# Shaping a minibinder against a phage tail completion protein

Our target is the tail completion protein of an uncultured Caudovirales phage.

Target sequence: MPPPTFFSFRTVLENKVAEYLAPLFPGVTVNKGVTDDIRVIPIIIAHAESSQSVPDLGSNTLGNYTANLKLYIYSSADDETLETHRARVVEVIGAMRDVIALQALWNPSTDGQLYDLWIANDEEGMSQRRYGNVIEYTVWGVMPTAP

Starting binder: SRFRRYGKPIAIIVRDDDDELIVSAFYRLRDANGREFVQRDIISFDEFLREFSGYDYEISQIREDRYLVRFLDDFDN

Backbone model:
Amino acid sequence: MPPPTFFSFRTVLENKVAEYLAPLFPGVTVNKGVTDDIRVIPIIIAHAESSQSVPDLGSNTLGNYTANLKLYIYSSADDETLETHRARVVEVIGAMRDVIALQALWNPSTDGQLYDLWIANDEEGMSQRRYGNVIEYTVWGVMPTAP
Amino acid sequence: SRFRRYGKPIAIIVRDDDDELIVSAFYRLRDANGREFVQRDIISFDEFLREFSGYDYEISQIREDRYLVRFLDDFDN
Repeated sequence: MPPPTFFSFRTVLENKVAEYLAPLFPGVTVNKGVTDDIRVIPIIIAHAESSQSVPDLGSNTLGNYTANLKLYIYSSADDETLETHRARVVEVIGAMRDVIALQALWNPSTDGQLYDLWIANDEEGMSQRRYGNVIEYTVWGVMPTAP
Repeated sequence: SRFRRYGKPIAIIVRDDDDELIVSAFYRLRDANGREFVQRDIISFDEFLREFSGYDYEISQIREDRYLVRFLDDFDN
């Protein structure tokens, strides 16, 4: 049986965003999915927490989805200033604004397509050892409907 | 026309990029082997108006810089 379409959409999304961001941030680890043990910092983690089927995106068709994508960005407060961390966050947000460049990573024959994404939230947190941001995106896309 | 070549788009999103309207139209097509793929076609808003002038559609704003085109007619012929 093929995997559930919600899971497949989220998996493709995480993979493509990580693939897109990794070359743009040399020296920063870029991972995907849930991770409980973050030992390599600085890091960007792309995690698609939820998705929902949305049949009415202007032309009722199967395979349309929305998702909530979170980018977790952590930096070592021991090794970097808050200013350096915040500059990285701004650069990630800027990179994610170029939706057309991000869309180019989707293979239209196997991955479906990214329709669009936009920022929904950005929250900053700090501790004595780490600076962190969680950036949330609303994502619209499509998956293949037939084998 | 794109409709004749590609059929009905499965989604059309208009982006306002620094006061320029850029239209992304998406089509579900099949290759020579029958495999499904989704083609993205990026056109100007002027091109969108020309390509779809004969069809009934509604443009709704979904956020400050994004619009969704919804066709009011069934293109299935």

Every structure and binding effect we discuss is computed rather than measured.

## The binder's second strand

We begin by changing binder phenylalanine 26 to tyrosine, arginine 28 to glutamine and arginine 63 to alanine. Phe26 rests on target Gln113 and Tyr115, Arg28 hydrogen-bonds to the target's Leu62 backbone, and Arg63 lies against target Trp118. Computed binding goes down sharply. No reliable pose emerges, so contacts cannot tell us why.

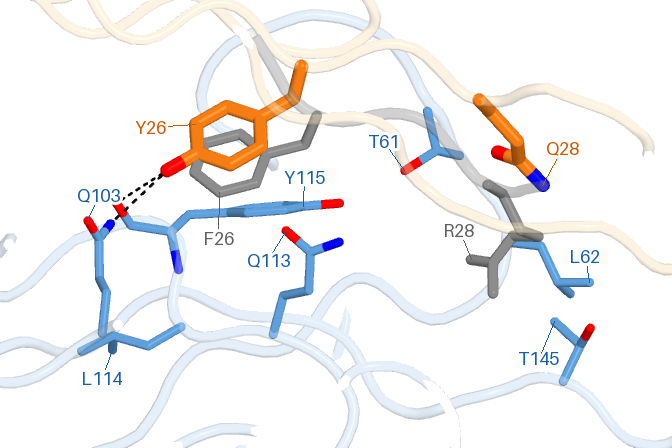
Phenylalanine 26 to tyrosine and arginine 28 to glutamine near target Leu62 and Tyr115, with old side chains gray, new ones orange and target residues blue. In every panel, a dashed line is a polar contact in that particular model; the text goes by what most predictions agree on, which may be fewer bonds.

Next we change phenylalanine 26 to methionine, arginine 30 to lysine and leucine 68 to methionine. Arg30 has no steady partner, while Leu68 touches target Leu57 and Trp140. This variant scores far below the parent sequence, our best design so far. Its placement is uncertain; perhaps flexible methionines fit less snugly.

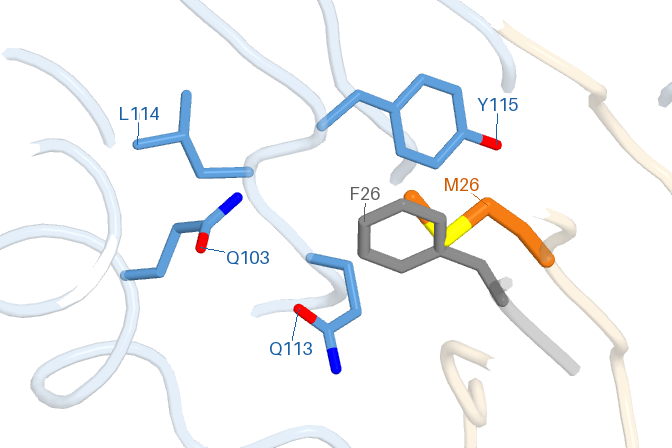
Phenylalanine 26 to methionine near target Gln113 and Tyr115.

Now take phenylalanine 26 to leucine, phenylalanine 37 to tyrosine and arginine 70 to asparagine. Phe37 meets target Pro108 and Ser109, and Arg70 pairs with target Asp56. The changes are predicted to diminish binding greatly, leaving no dependable pose. Losing either the ring at 26 or the salt bridge could matter.

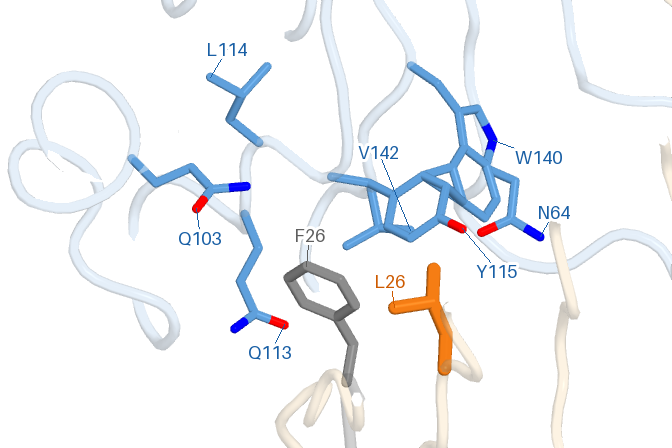
Phenylalanine 26 to leucine near target Gln113, Tyr115 and Val142.

Phenylalanine 26 to methionine returns, with proline 9 to phenylalanine and valine 69 to isoleucine. Pro9 makes a backbone hydrogen bond with target Ser59, and Val69 grazes target Gly58. The combination is computed to be strongly unfavorable. Docking is unresolved, and replacement of Phe26 is the common thread so far.

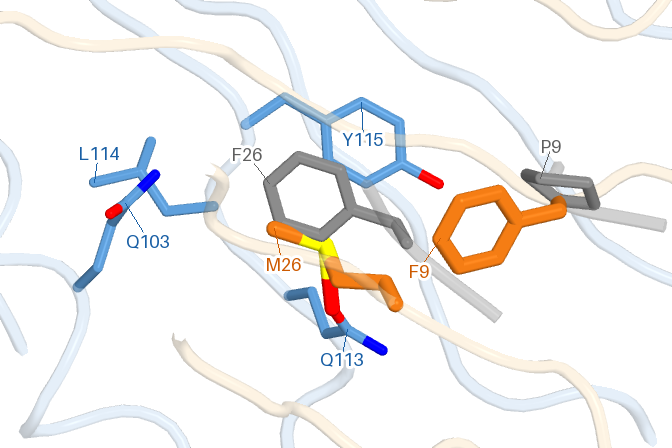
Phenylalanine 26 to methionine and proline 9 to phenylalanine, with target Gln113 and Tyr115.

## Around target Gln103, Asp116 and Trp118

Consider arginine 40 to leucine, isoleucine 62 to tyrosine and arginine 63 to alanine. Arg40 hydrogen-bonds to target Gln103 and the Ile100 backbone. Ile62 and Arg63 lean on target Trp118, with Ile62 also reaching Trp140. This variant is expected to enhance affinity and becomes the parent sequence.

The binder shifts. Leu40 and Ala63 retain contact with target Gln103 and Trp118, respectively, while Tyr62 sits against Trp118 and hydrogen-bonds to Asp116. Binder Val38 gains a backbone hydrogen bond to target Gln113, though Arg28 and Glu36 lose theirs to target Leu62 and Thr145. Tyrosine plausibly suits its site by offering a ring to the tryptophan and a hydroxyl to the aspartate, but we cannot credit it alone.

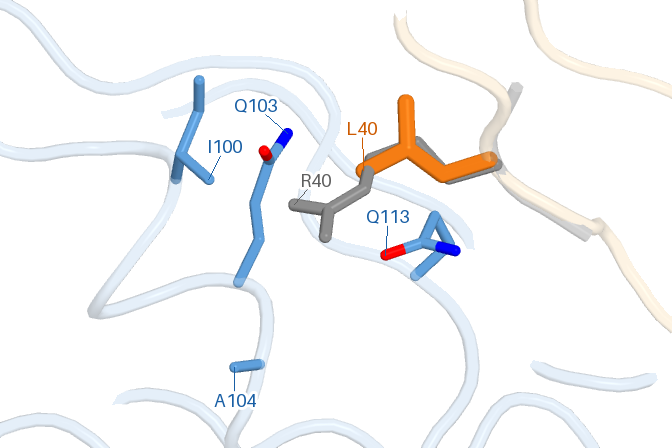
Arginine 40 to leucine near target Ile100 and Gln103.

From here, we change isoleucine 13 to arginine, glycine 34 to leucine and arginine 70 to tyrosine. Ile13 nestles against target Tyr115 and Trp140, Gly34 has no steady partner, and Arg70 now only brushes target Asp56. Computed binding goes down steeply. The pose is unclear, but burying a charge at 13 could be costly.

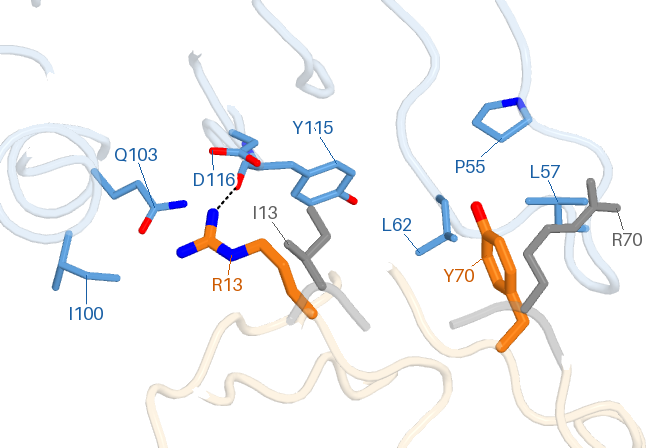
Isoleucine 13 to arginine and arginine 70 to tyrosine, with target Leu57, Tyr115 and Asp116.

What about glycine 34 to methionine, glutamate 36 to asparagine and tyrosine 62 to lysine? Glu36 skims target Thr145, and Tyr62 links target Asp116 and Trp118. The variant scores far below the parent sequence, with no convincing placement. Lysine could pair with an aspartate, but it lacks a ring to lay against tryptophan.

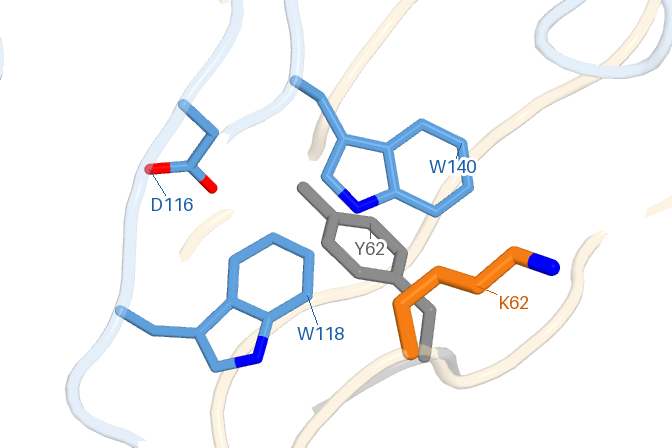
Tyrosine 62 to lysine near target Asp116, Trp118 and Trp140.

## Target Tyr115 and the loop from Leu57 to Leu62

We turn to alanine 11 to proline, aspartate 19 to glycine and arginine 28 to histidine. Ala11 and Arg28 only graze target Gly58 and Leu62, respectively, and Asp19 has no steady partner. Together, the changes are predicted to boost binding, and we carry them forward.

Pro11 now rests on target Tyr115 and His28 on Asn60 and Leu62, while Gly19 stays out of contact. Binder Ile10 gains target Ser59, and Phe26 gains Leu114. Proline often stacks well on aromatic rings, and compact histidine may fit this loop better than long arginine, although their effects are not separated.

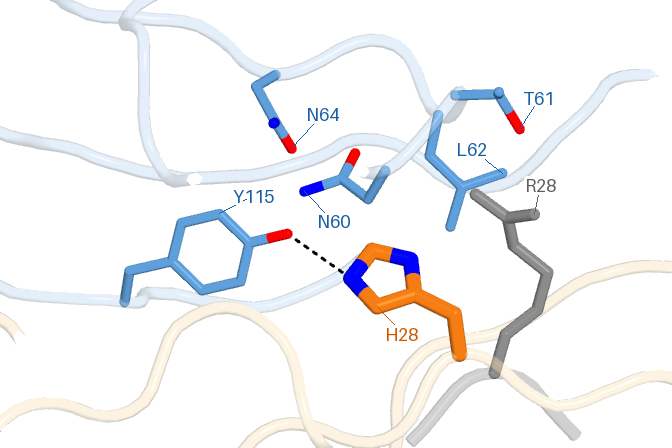
Arginine 28 to histidine near target Asn60, Leu62 and Tyr115.

Then come histidine 28 to tryptophan, glutamate 36 to threonine and arginine 66 to histidine. His28 holds the loop, and Glu36 touches target Leu62 and Thr145. Arg66 forms a salt bridge with target Asp116 and a hydrogen bond to the Leu117 backbone. The set is computed to be highly unfavorable.

In a shifted pose, Trp28 meets target Ser59 and Val142, Thr36 bonds to Thr145, and His66 keeps a hydrogen bond to Asp116 without the salt bridge. Binder Ile10 and Ile12 replace Pro11 and Ile13 on target Tyr115, suggesting that the first strand is poorly seated.

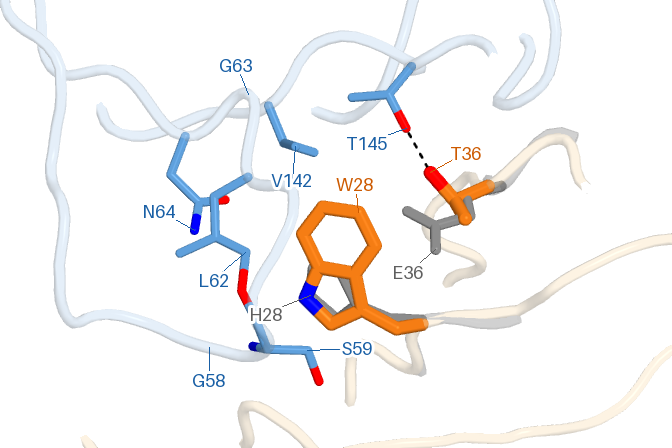
Histidine 28 to tryptophan and glutamate 36 to threonine, with target Ser59, Val142 and Thr145.

Next are proline 11 to isoleucine, alanine 63 to methionine and phenylalanine 75 to serine. Pro11 touches target Tyr115, Ala63 touches Trp118, and Phe75 has no steady partner. We see computed binding go down heavily. Met63 still reaches the tryptophan, but the binder moves, and Ile11 and Ile13 leave the tyrosine. Proline may help position this strand.

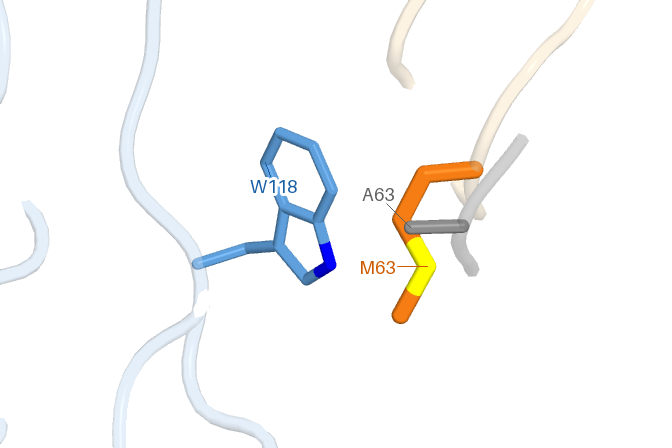
Alanine 63 to methionine beside target Trp118.

We also combine proline 11 to isoleucine with tyrosine 62 to serine and leucine 68 to tryptophan. Tyr62 now spans target Asp116, Trp118 and Trp140, while Leu68 brushes Leu57. This is expected to reduce affinity greatly. No pose is trustworthy, but serine's hydroxyl probably cannot substitute for tyrosine's reach and ring.

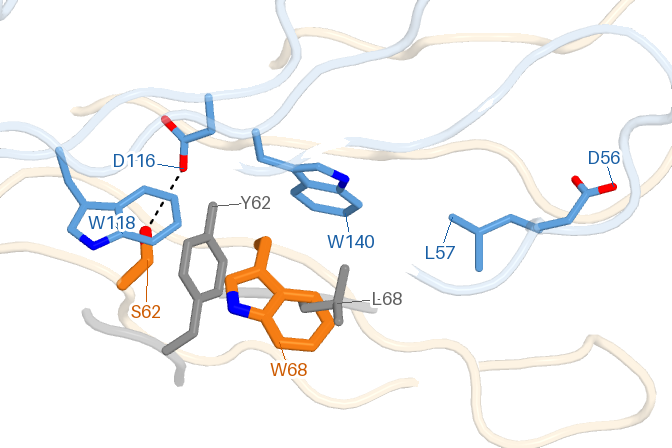
Tyrosine 62 to serine and leucine 68 to tryptophan, with target Leu57, Asp116 and Trp140.

Try isoleucine 10 to proline, histidine 28 to arginine and glutamine 39 to leucine. Ile10 lies along target Gly58 to Asn60, His28 meets Asn60 and Leu62, and Gln39 skims Gln113. The variant scores below the parent sequence. Leu39 gains target Pro108, but Pro10 only grazes Tyr115 and Arg28 keeps just Leu62. Reduced coverage of the loop may explain the drop.

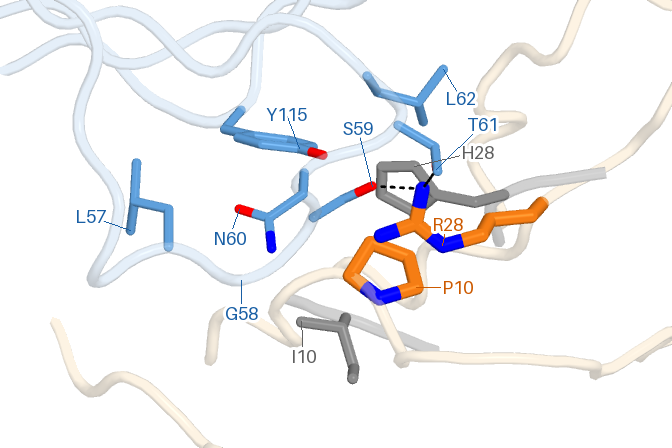
Isoleucine 10 to proline and histidine 28 to arginine, with target Ser59, Asn60 and Leu62.

## The target strand from Gln113 to Trp118

Here we change phenylalanine 26 to leucine, tyrosine 62 to isoleucine and arginine 66 to glycine. Phe26 covers target Gln113 to Tyr115, and the other two bond to Asp116. A large loss of binding is predicted. The placement is unresolved, though neither Ile62 nor Gly66 has a side chain that can bond to the aspartate.

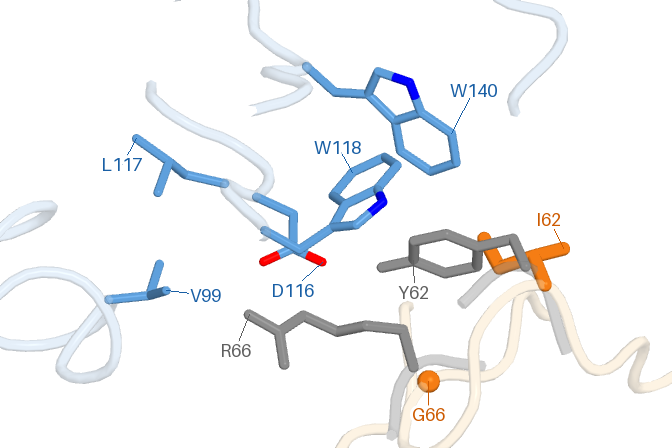
Tyrosine 62 to isoleucine and arginine 66 to glycine, laid onto the parent's pose near target Asp116 and Trp118.

Another variant takes proline 11 to valine, phenylalanine 26 to isoleucine and arginine 66 to leucine, replacing partners of target Tyr115 and Asp116. It scores far below the parent sequence and has no settled pose. Hydrophobic bulk alone may not replace ring shape and charge.

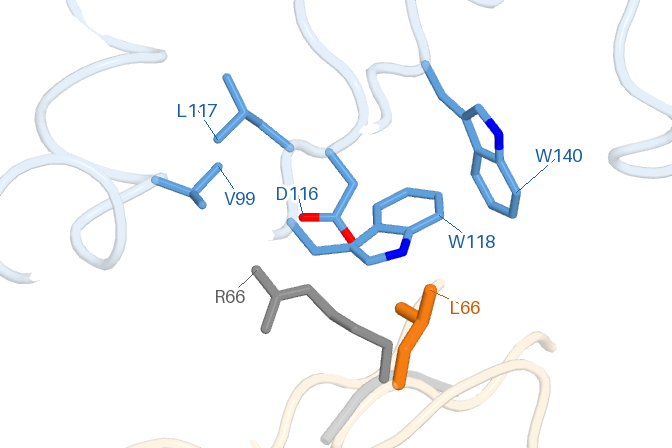
Arginine 66 to leucine, laid onto the parent's pose near target Asp116 and Leu117.

Now we make phenylalanine 26 to methionine, arginine 66 to phenylalanine and aspartate 74 to asparagine. The first two residues contact this target strand; Asp74 has no steady partner. Computed binding goes down sharply, and docking is uncertain. Phe66 cannot offer the aspartate a countercharge, which may contribute.

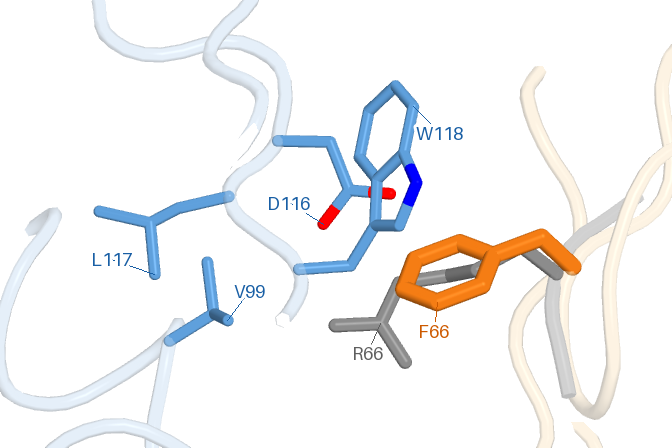
Arginine 66 to phenylalanine, laid onto the parent's pose near target Asp116 and Trp118.

## Target Arg97, Tyr115 and Thr145

Consider arginine 15 to glutamate, histidine 28 to lysine and aspartate 65 to tryptophan. Arg15 skims target Arg97 and Ile100, His28 holds Asn60 and Leu62, and Asp65 pairs with Arg97. These changes are expected to reduce affinity. Glu15 and Trp65 find no steady partners, Lys28 keeps only target Leu62, and Pro11 and Ile13 leave Tyr115. Both the lost salt bridge and looser packing could contribute.

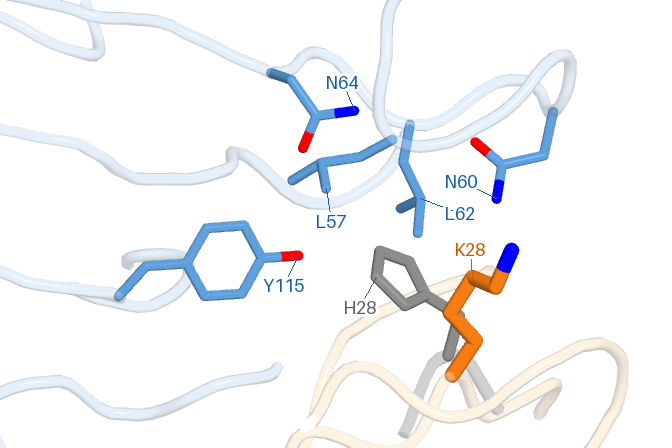
Histidine 28 to lysine near target Asn60, Leu62 and Tyr115.

We move to phenylalanine 26 to tyrosine, glutamate 36 to methionine and alanine 63 to valine. The old residues touch target Gln113 to Tyr115, Leu62 and Thr145, and Trp118, respectively. The outcome is computed to be very unfavorable.

Tyr26 hydrogen-bonds to target Gln103 and the Leu114 and Tyr115 backbone, Met36 meets Thr61, and Val63 stays on Trp118. Yet the binder shifts, taking Pro11 and Ile13 off target Tyr115. The new hydrogen bonds apparently fail to repay the disturbed fit.

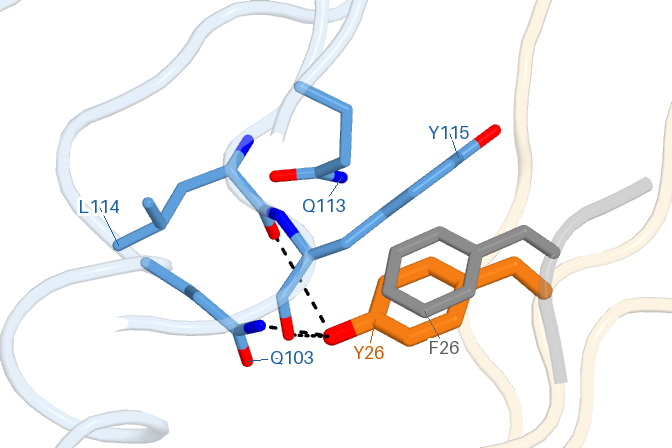
Phenylalanine 26 to tyrosine near target Gln103, Leu114 and Tyr115.

Take phenylalanine 26 to histidine, arginine 35 to phenylalanine and valine 38 to threonine. Beside Phe26, Val38 touches target Gln113 and Val142 and bonds to Gln113 through its backbone; Arg35 bonds to the target's Ser109 backbone. The trio is predicted to diminish binding greatly. Phe35 meets target Ser109, Pro144 and Thr145, but His26 loses Leu114 and Thr38 makes only glancing contacts. Positions 26 and 38 probably prefer nonpolar side chains.

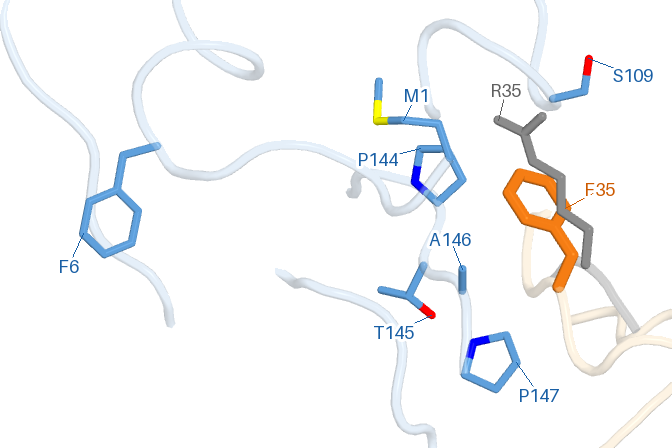
Arginine 35 to phenylalanine near target Ser109, Pro144 and Thr145.

Then we change glutamate 36 to methionine, phenylalanine 37 to tyrosine and tyrosine 62 to arginine. Glu36 touches target Leu62 and Thr145, Phe37 touches Pro108, and Tyr62 spans Asp116 and both tryptophans. The variant scores far below the parent sequence. Without a credible pose, we can only suspect that charge again fails to replace the ring at 62.

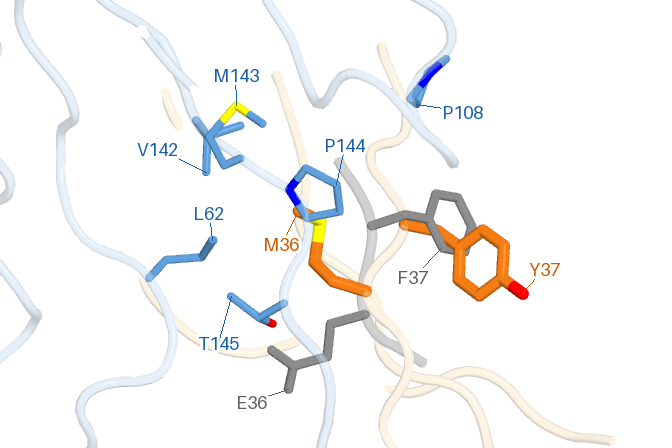
Glutamate 36 to methionine and phenylalanine 37 to tyrosine, with target Pro108, Pro144 and Thr145.

## What the target wants

Our best design adds Pro11, Gly19, His28, Leu40, Tyr62 and Ala63 to the starting binder. It scores far above the start, and its modelled interface is confident.

Final binder: SRFRRYGKPIPIIVRDDDGELIVSAFYHLRDANGREFVQLDIISFDEFLREFSGYDYEISQYAEDRYLVRFLDDFDN

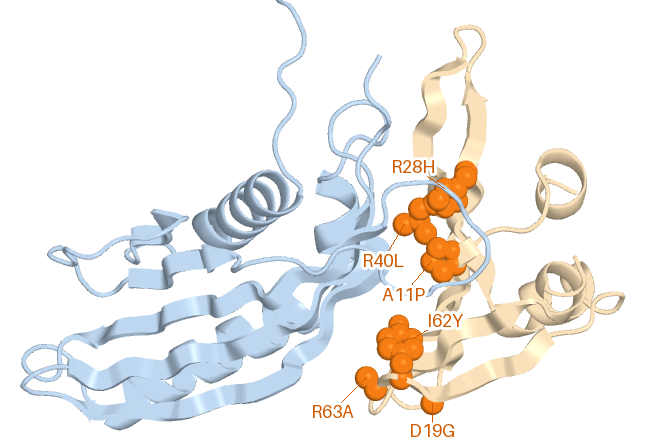
The final complex, target pale blue and binder pale orange, with side chains that differ from the start as orange spheres.

Because changes always come in groups, each preference is an inference. The predictions favor nonpolar binder residues Pro11, Ile13, Phe26 and Val38 around target Gln113 to Tyr115. They favor a ring with a hydroxyl at binder 62 and a positive charge at 66, both serving target Asp116, with small Ala63 beside Trp118.

At the edges, they favor Ile10 and compact His28 on the target loop, Leu40 and Ile42 against target Gln103 and Ile100, and acidic Asp65 facing target Arg97. Above all, they argue against replacing Phe26, Tyr62 or Arg66, and against gaining new contacts at the cost of moving Pro11 and Ile13 off target Tyr115.